A nanobody against a spore coat protein U domain-containing protein

The starting design is a 121-residue nanobody (VHH) modelled against a spore coat protein U domain-containing protein from Enterobacteriaceae, where it sits on a patch made mostly of loops. Nothing here is measured: all structures and binding effects are computational predictions.

Target sequence: MAIFTMLLSNKSISTTVQASFKISEHIFNGCQISQKKEIDFGNLSIAELVDKRPVAVGEIDVCCTPGVVIGVTLDGGKAASNNQRNMQTPDHKLLSYDIFFDPAYTLLWPPNLNHEYSEATSEPIAIPLYARLDTHNSIPKTGNYQDVINVTVKY

Starting binder sequence: EVQLVESGGGLVQPGGSLTLSCAASGFDFTINSMAWYRQAPGKKRELVAGIFRDGDPGYADSVKGRFTISRDNAKNSVYLQMNSLRAEDTAVYYCAAVVRDLVAGQWGLYWGQGTLVTVSS

Numbering runs sequentially along each chain, not by an antibody scheme. From the binder's framework, Tyr37 rests on target Leu107, and Leu47 on target Asp102 and Ala104. In CDR2, Phe52 meets target Phe100, Arg53 forms a salt bridge with target Asp98, and Asp54 and Asp56 both pair with the target's own Arg53. In CDR3, Val98 lies against target Leu107 and Pro110, while Trp107 reaches target Asn83, Leu108, Pro110 and Leu113. Each change is made to the best design so far, called the template.

Q: Binder Gly50, in CDR2, only grazes target Thr106. Would Gly50Lys be a step backward for this binder?

A: Yes, predicted binding worsens sharply, and the template stays. No reliable pose emerges, possibly because a long, charged side chain cannot fit where glycine has none.

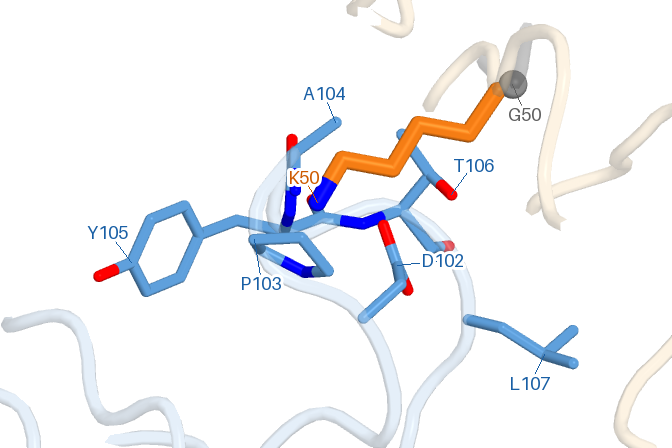
Gly50Lys laid onto the template's pose near target Asp102, Thr106 and Leu107, with the old residue gray, the new one orange and target residues blue. Only one of the repeated predictions is pictured each time, with dashes for its possible hydrogen bonds; some don't hold up in repeat predictions, and the text doesn't count them.

Q: Binder Trp107 hydrogen-bonds to target Asn83 and lies against Leu108, Pro110 and Leu113. Which better describes the Trp107Phe design: a stronger binder than the template, or a weaker one?

A: Neither; it is predicted to bind about equally, and Trp107 stays. Phe107 rests on target Asn83 and Pro110 without the hydrogen bond, while binder Val98 picks up target Leu113. This suggests that a smaller aromatic ring can do much the same job.

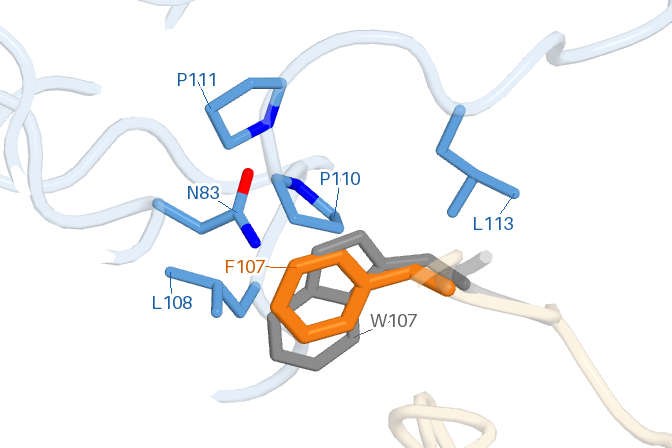
Trp107Phe beside target Asn83, Leu108, Pro110 and Leu113.

Q: Binder Leu109, in CDR3, lightly brushes target Leu107, Leu113 and His115. Would Leu109Arg disrupt binding?

A: Yes, modelled binding is severely disrupted, so Leu109 remains. The design has no dependable placement. A charge beside two target leucines may be costly even where contact is light.

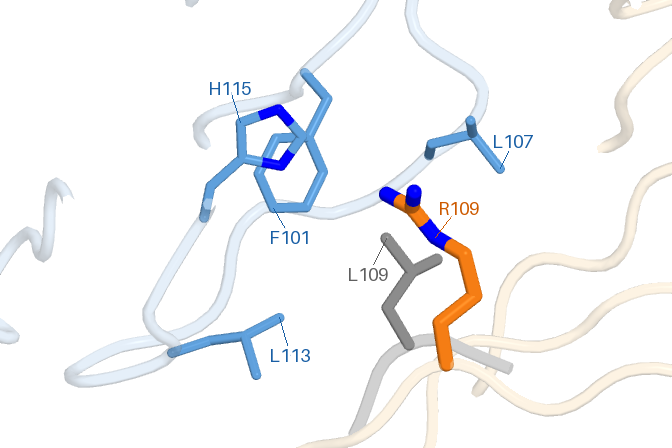
Leu109Arg near target Phe101, Leu107, Leu113 and His115.

Q: Binder Phe52, in CDR2, sits against target Phe100. Should the Phe52Leu design bind worse than the template?

A: Yes, it is expected to bind far worse and is set aside. Its pose is uncertain, but leucine, though hydrophobic, probably cannot replace the broad face of a phenyl ring.

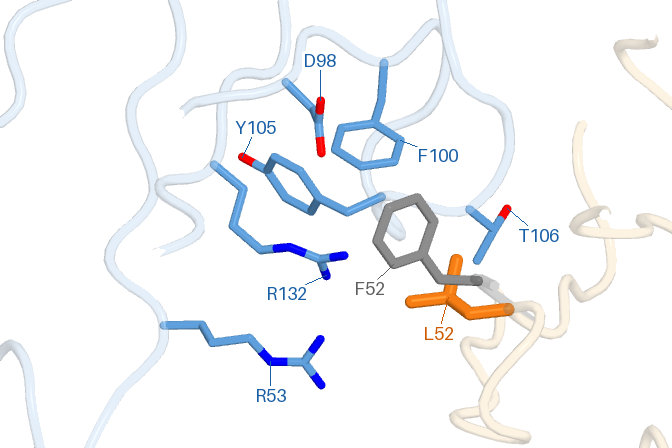
Phe52Leu with target Phe100, Tyr105 and Thr106.

Q: Binder Arg53, in CDR2, forms a salt bridge with Asp98 on a target strand. Does Arg53Ser render the binder less effective?

A: Yes, much less effective in the prediction, so Arg53 is retained. No convincing complex is found. Serine is short and neutral, making loss of the charge pair the likely cause.

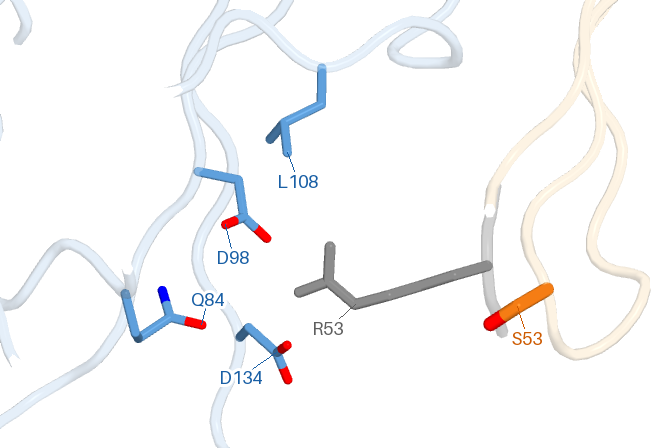
Arg53Ser laid onto the template's pose near target Gln84, Asp98 and Asp134.

Q: Binder Asp56, in CDR2, leans on target Arg53 and forms a salt bridge with it. Is Asp56Ser an upgrade over the template?

A: Yes, it is a predicted upgrade and becomes the template. Ser56 hydrogen-bonds to the same arginine. With binder Asp54 already supplying a negative charge, a small neutral partner may serve at less cost in shedding water.

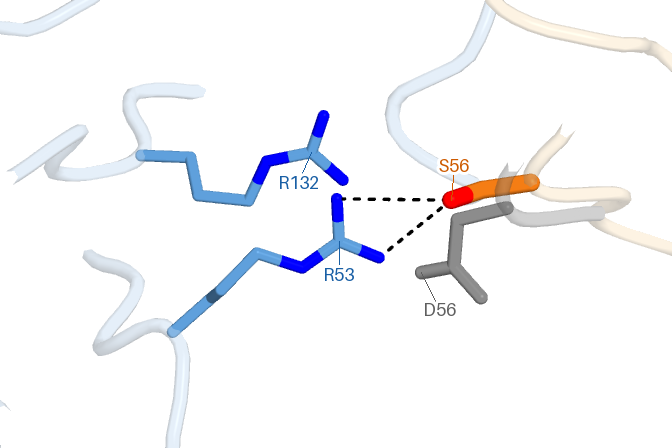
Asp56Ser beside target Arg53 and Arg132.

Q: Binder Asn32, in CDR1, makes no consistent contact with the target. Would Asn32Ser be a step backward?

A: No, it is computed to be a step forward, and the template now carries Ser32 and Ser56. Ser32 has no consistent target contact either, though binder Ala35 now meets target Leu107. The effect may be indirect, through loop shape, but the contacts do not establish why.

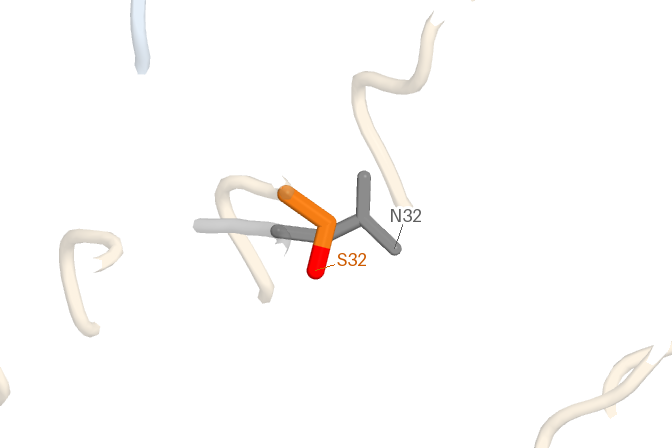
Asn32Ser, with no target residue close enough to be drawn.

Q: In this template, binder Trp107 hydrogen-bonds to target Asn83 and presses against Asn83, Leu108 and Pro110. Is the Trp107Leu design a stronger binder or a weaker one?

A: A much weaker one by prediction, so Trp107 stays. There is no trustworthy pose to inspect. Since phenylalanine is tolerated in the earlier template, this patch seems to need a flat aromatic face more than hydrophobicity alone.

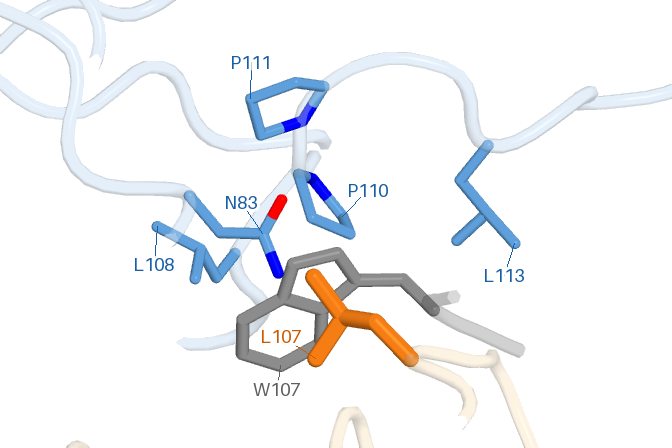
Trp107Leu near target Asn83, Leu108, Pro110 and Leu113.

Q: Binder Phe52 now nestles against target Phe100, Thr106 and Leu108. Would Phe52His disrupt binding?

A: Yes, predicted binding is badly disrupted, and Phe52 is kept. The binder's placement is unresolved. Histidine is aromatic but smaller and more polar; together with the leucine result, this suggests the site needs both the shape and the nonpolar character of phenylalanine.

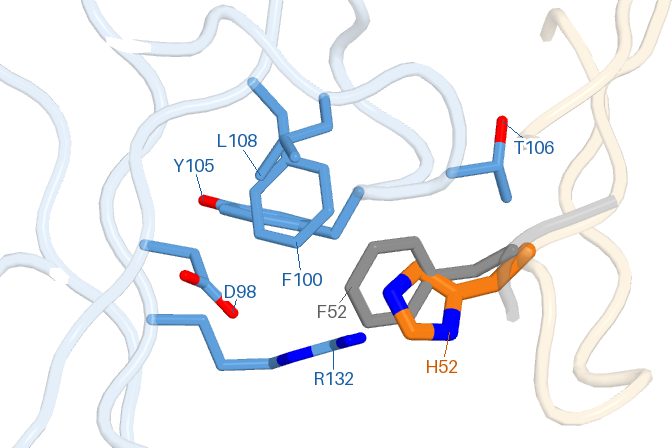
Phe52His among target Phe100, Thr106 and Leu108.

Q: Binder Ser33, in CDR1, hydrogen-bonds to the backbone of target Thr106 and Leu108 and touches Leu107. In deciding what to keep, should we expect Ser33Asn to bind worse than the template?

A: Yes, the prediction is far worse, and the change is dropped. No clear binding arrangement appears. Asparagine can form hydrogen bonds, but is probably too long to sit so close to the target backbone.

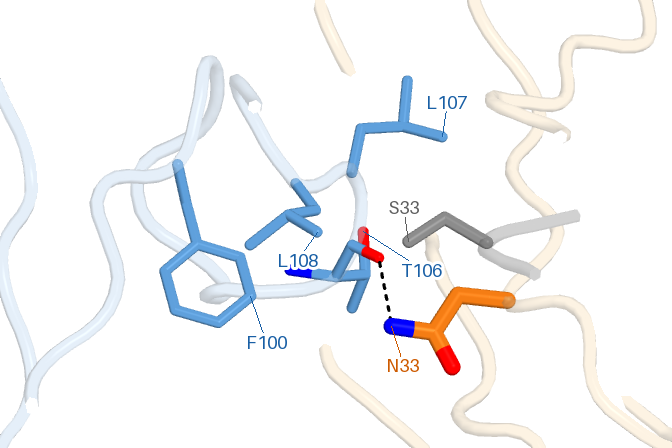
Ser33Asn beside target Thr106, Leu107 and Leu108.

Q: Binder Ser33 therefore still holds the target loop from Thr106 to Leu108. Does Ser33Tyr make the binder less effective?

A: Yes, far less effective as modelled, leaving the template unchanged. The design cannot be placed with confidence. Tyrosine keeps a hydroxyl, but at the far end of a ring that likely crowds the loop.

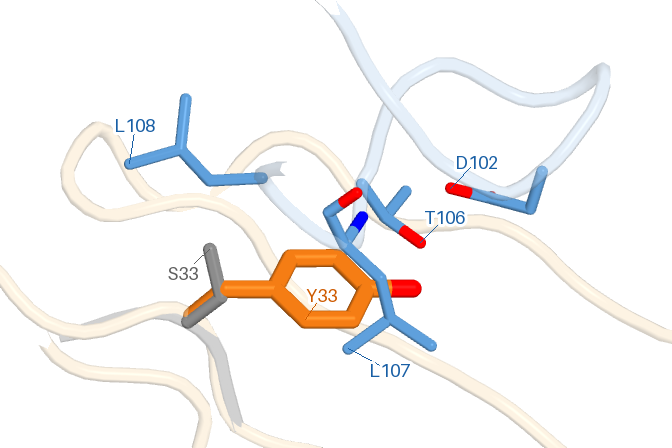
Ser33Tyr laid onto the template's pose near target Thr106, Leu107 and Leu108.

Q: Binder Ser56 hydrogen-bonds to target Arg53. Is Ser56Asp, which restores the starting residue, an upgrade over the template?

A: No, it is a large predicted downgrade, and Ser56 stays. Asp56 forms salt bridges with target Arg53 and Arg132, but binder Arg53 loses its bridge to target Asp98, and binder Phe52 loses contact with target Thr106. The new charge pairs may pull CDR2 away from more useful contacts.

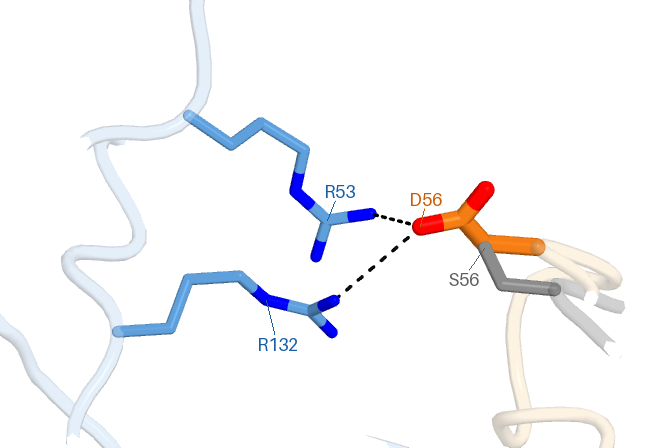
Ser56Asp with target Arg53 and Arg132.

Q: Binder Asp54, in CDR2, forms a salt bridge with target Arg53. Would Asp54Glu be a step backward?

A: Yes, computed binding worsens greatly, so Asp54 remains. No settled pose is found. Glutamate has the same charge but one more methylene group, which suggests that reach matters here as well as charge.

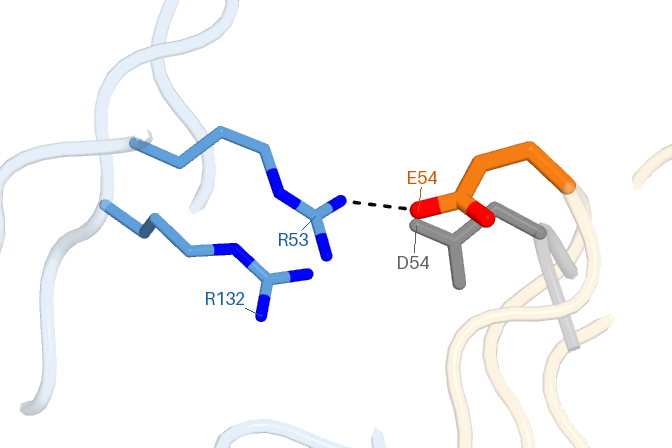
Asp54Glu near target Arg53 and Arg132.

Q: Binder Arg100, in CDR3, makes only glancing contact with target Asn83. Which better describes the Arg100Trp design: stronger than the template, or weaker?

A: It is predicted to be a stronger binder, and Trp100 joins Ser32 and Ser56 in the template. The new side chain lies against target Asn83. Its broad, rigid ring plausibly offers a steadier surface than flexible arginine does.

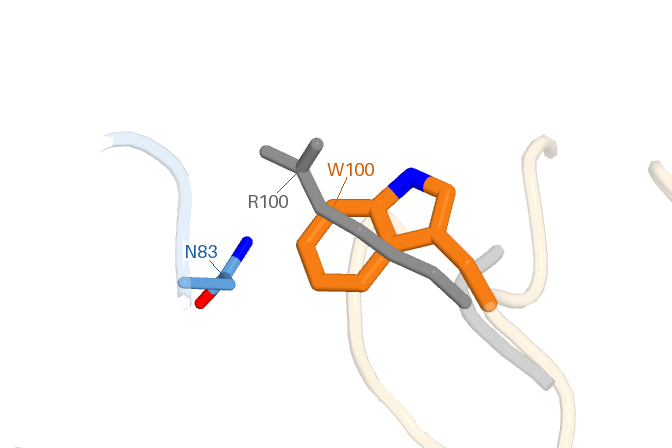
Arg100Trp beside target Asn83.

Q: Binder Ser33 retains its hydrogen bonds to the backbone of target Thr106 and Leu108 and its contact with Leu107. Would Ser33Thr disrupt binding?

A: Yes, predicted binding is weakened, and Ser33 is kept. Thr33 touches target Leu107 but loses the backbone hydrogen bonds. Binder Ala35 and Tyr37 come away from target Leu107, and binder Leu47 from target Asp102. New salt bridges, from binder Arg53 to target Asp134 and binder Asp54 to target Arg132, do not appear to compensate. One extra methyl group may be enough to shift the binder on the loop.

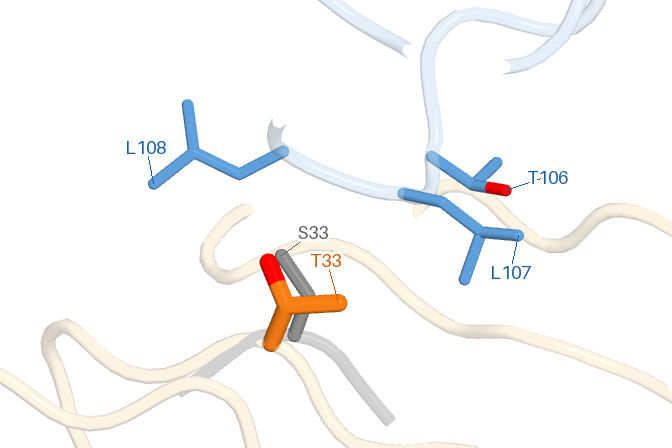
Ser33Thr with target Thr106, Leu107 and Leu108.

Q: With binder Ser33 still bonded to the target backbone on either side of Leu107, should the Ser33Phe design bind worse than the template?

A: Yes, it is expected to bind far worse, and the template stands. No credible pose results. Phenylalanine has no hydroxyl for those bonds and, like the other replacements here, is probably too large.

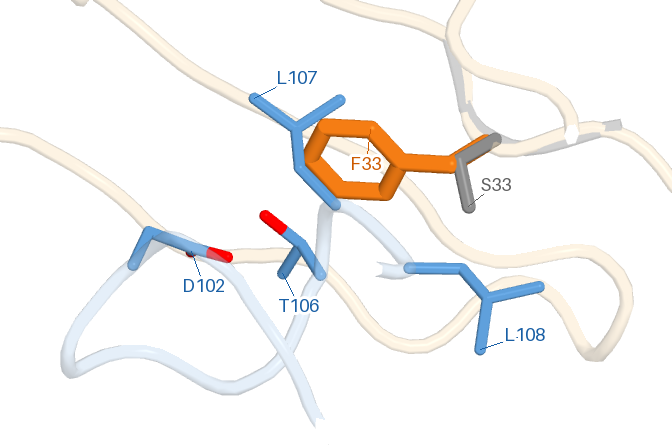
Ser33Phe laid onto the template's pose near target Thr106, Leu107 and Leu108.

The best design overall is Asn32Ser + Asp56Ser + Arg100Trp. It is predicted to bind far better than the starting design, and its interface is modelled with confidence.

Final binder sequence: EVQLVESGGGLVQPGGSLTLSCAASGFDFTISSMAWYRQAPGKKRELVAGIFRDGSPGYADSVKGRFTISRDNAKNSVYLQMNSLRAEDTAVYYCAAVVWDLVAGQWGLYWGQGTLVTVSS

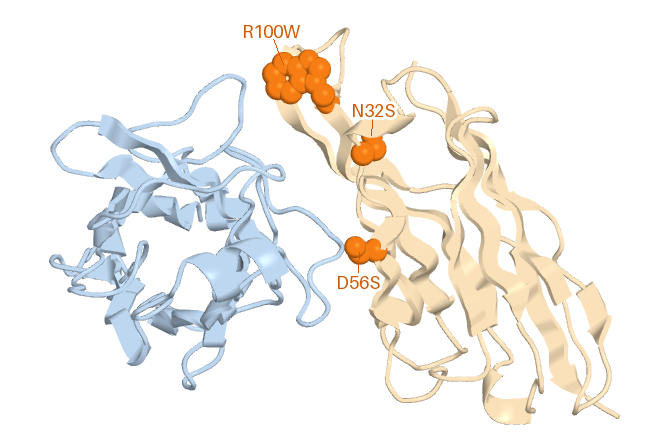
The whole final complex, with the target pale blue, the binder pale orange and the side chains that differ from the start as orange spheres.

The predictions favor a binder that fits closely against the target loop from Thr106 to Pro110. Binder Ser33 supplies a small hydroxyl-bearing side chain for the loop's backbone, binder Ala35, Tyr37 and Leu47 gather around target Leu107, and binder Val98 meets target Pro110. Aromatic side chains are favored at three binder positions: phenylalanine at 52 against target Phe100, tryptophan or phenylalanine at 107 against target Asn83 and Pro110, and tryptophan at 100 against target Asn83.

On the polar side, the predictions favor binder Arg53 opposite target Asp98, and the short Asp54 with neutral Ser56 opposite target Arg53. Serine is also preferred to asparagine at binder position 32, for no clear reason. In the binder, they disfavor anything larger than serine at 33, lysine at 50, arginine at 109, leucine at 52 or 107, histidine at 52, serine at 53, a longer acid at 54 and aspartate at 56, even though that aspartate adds salt bridges.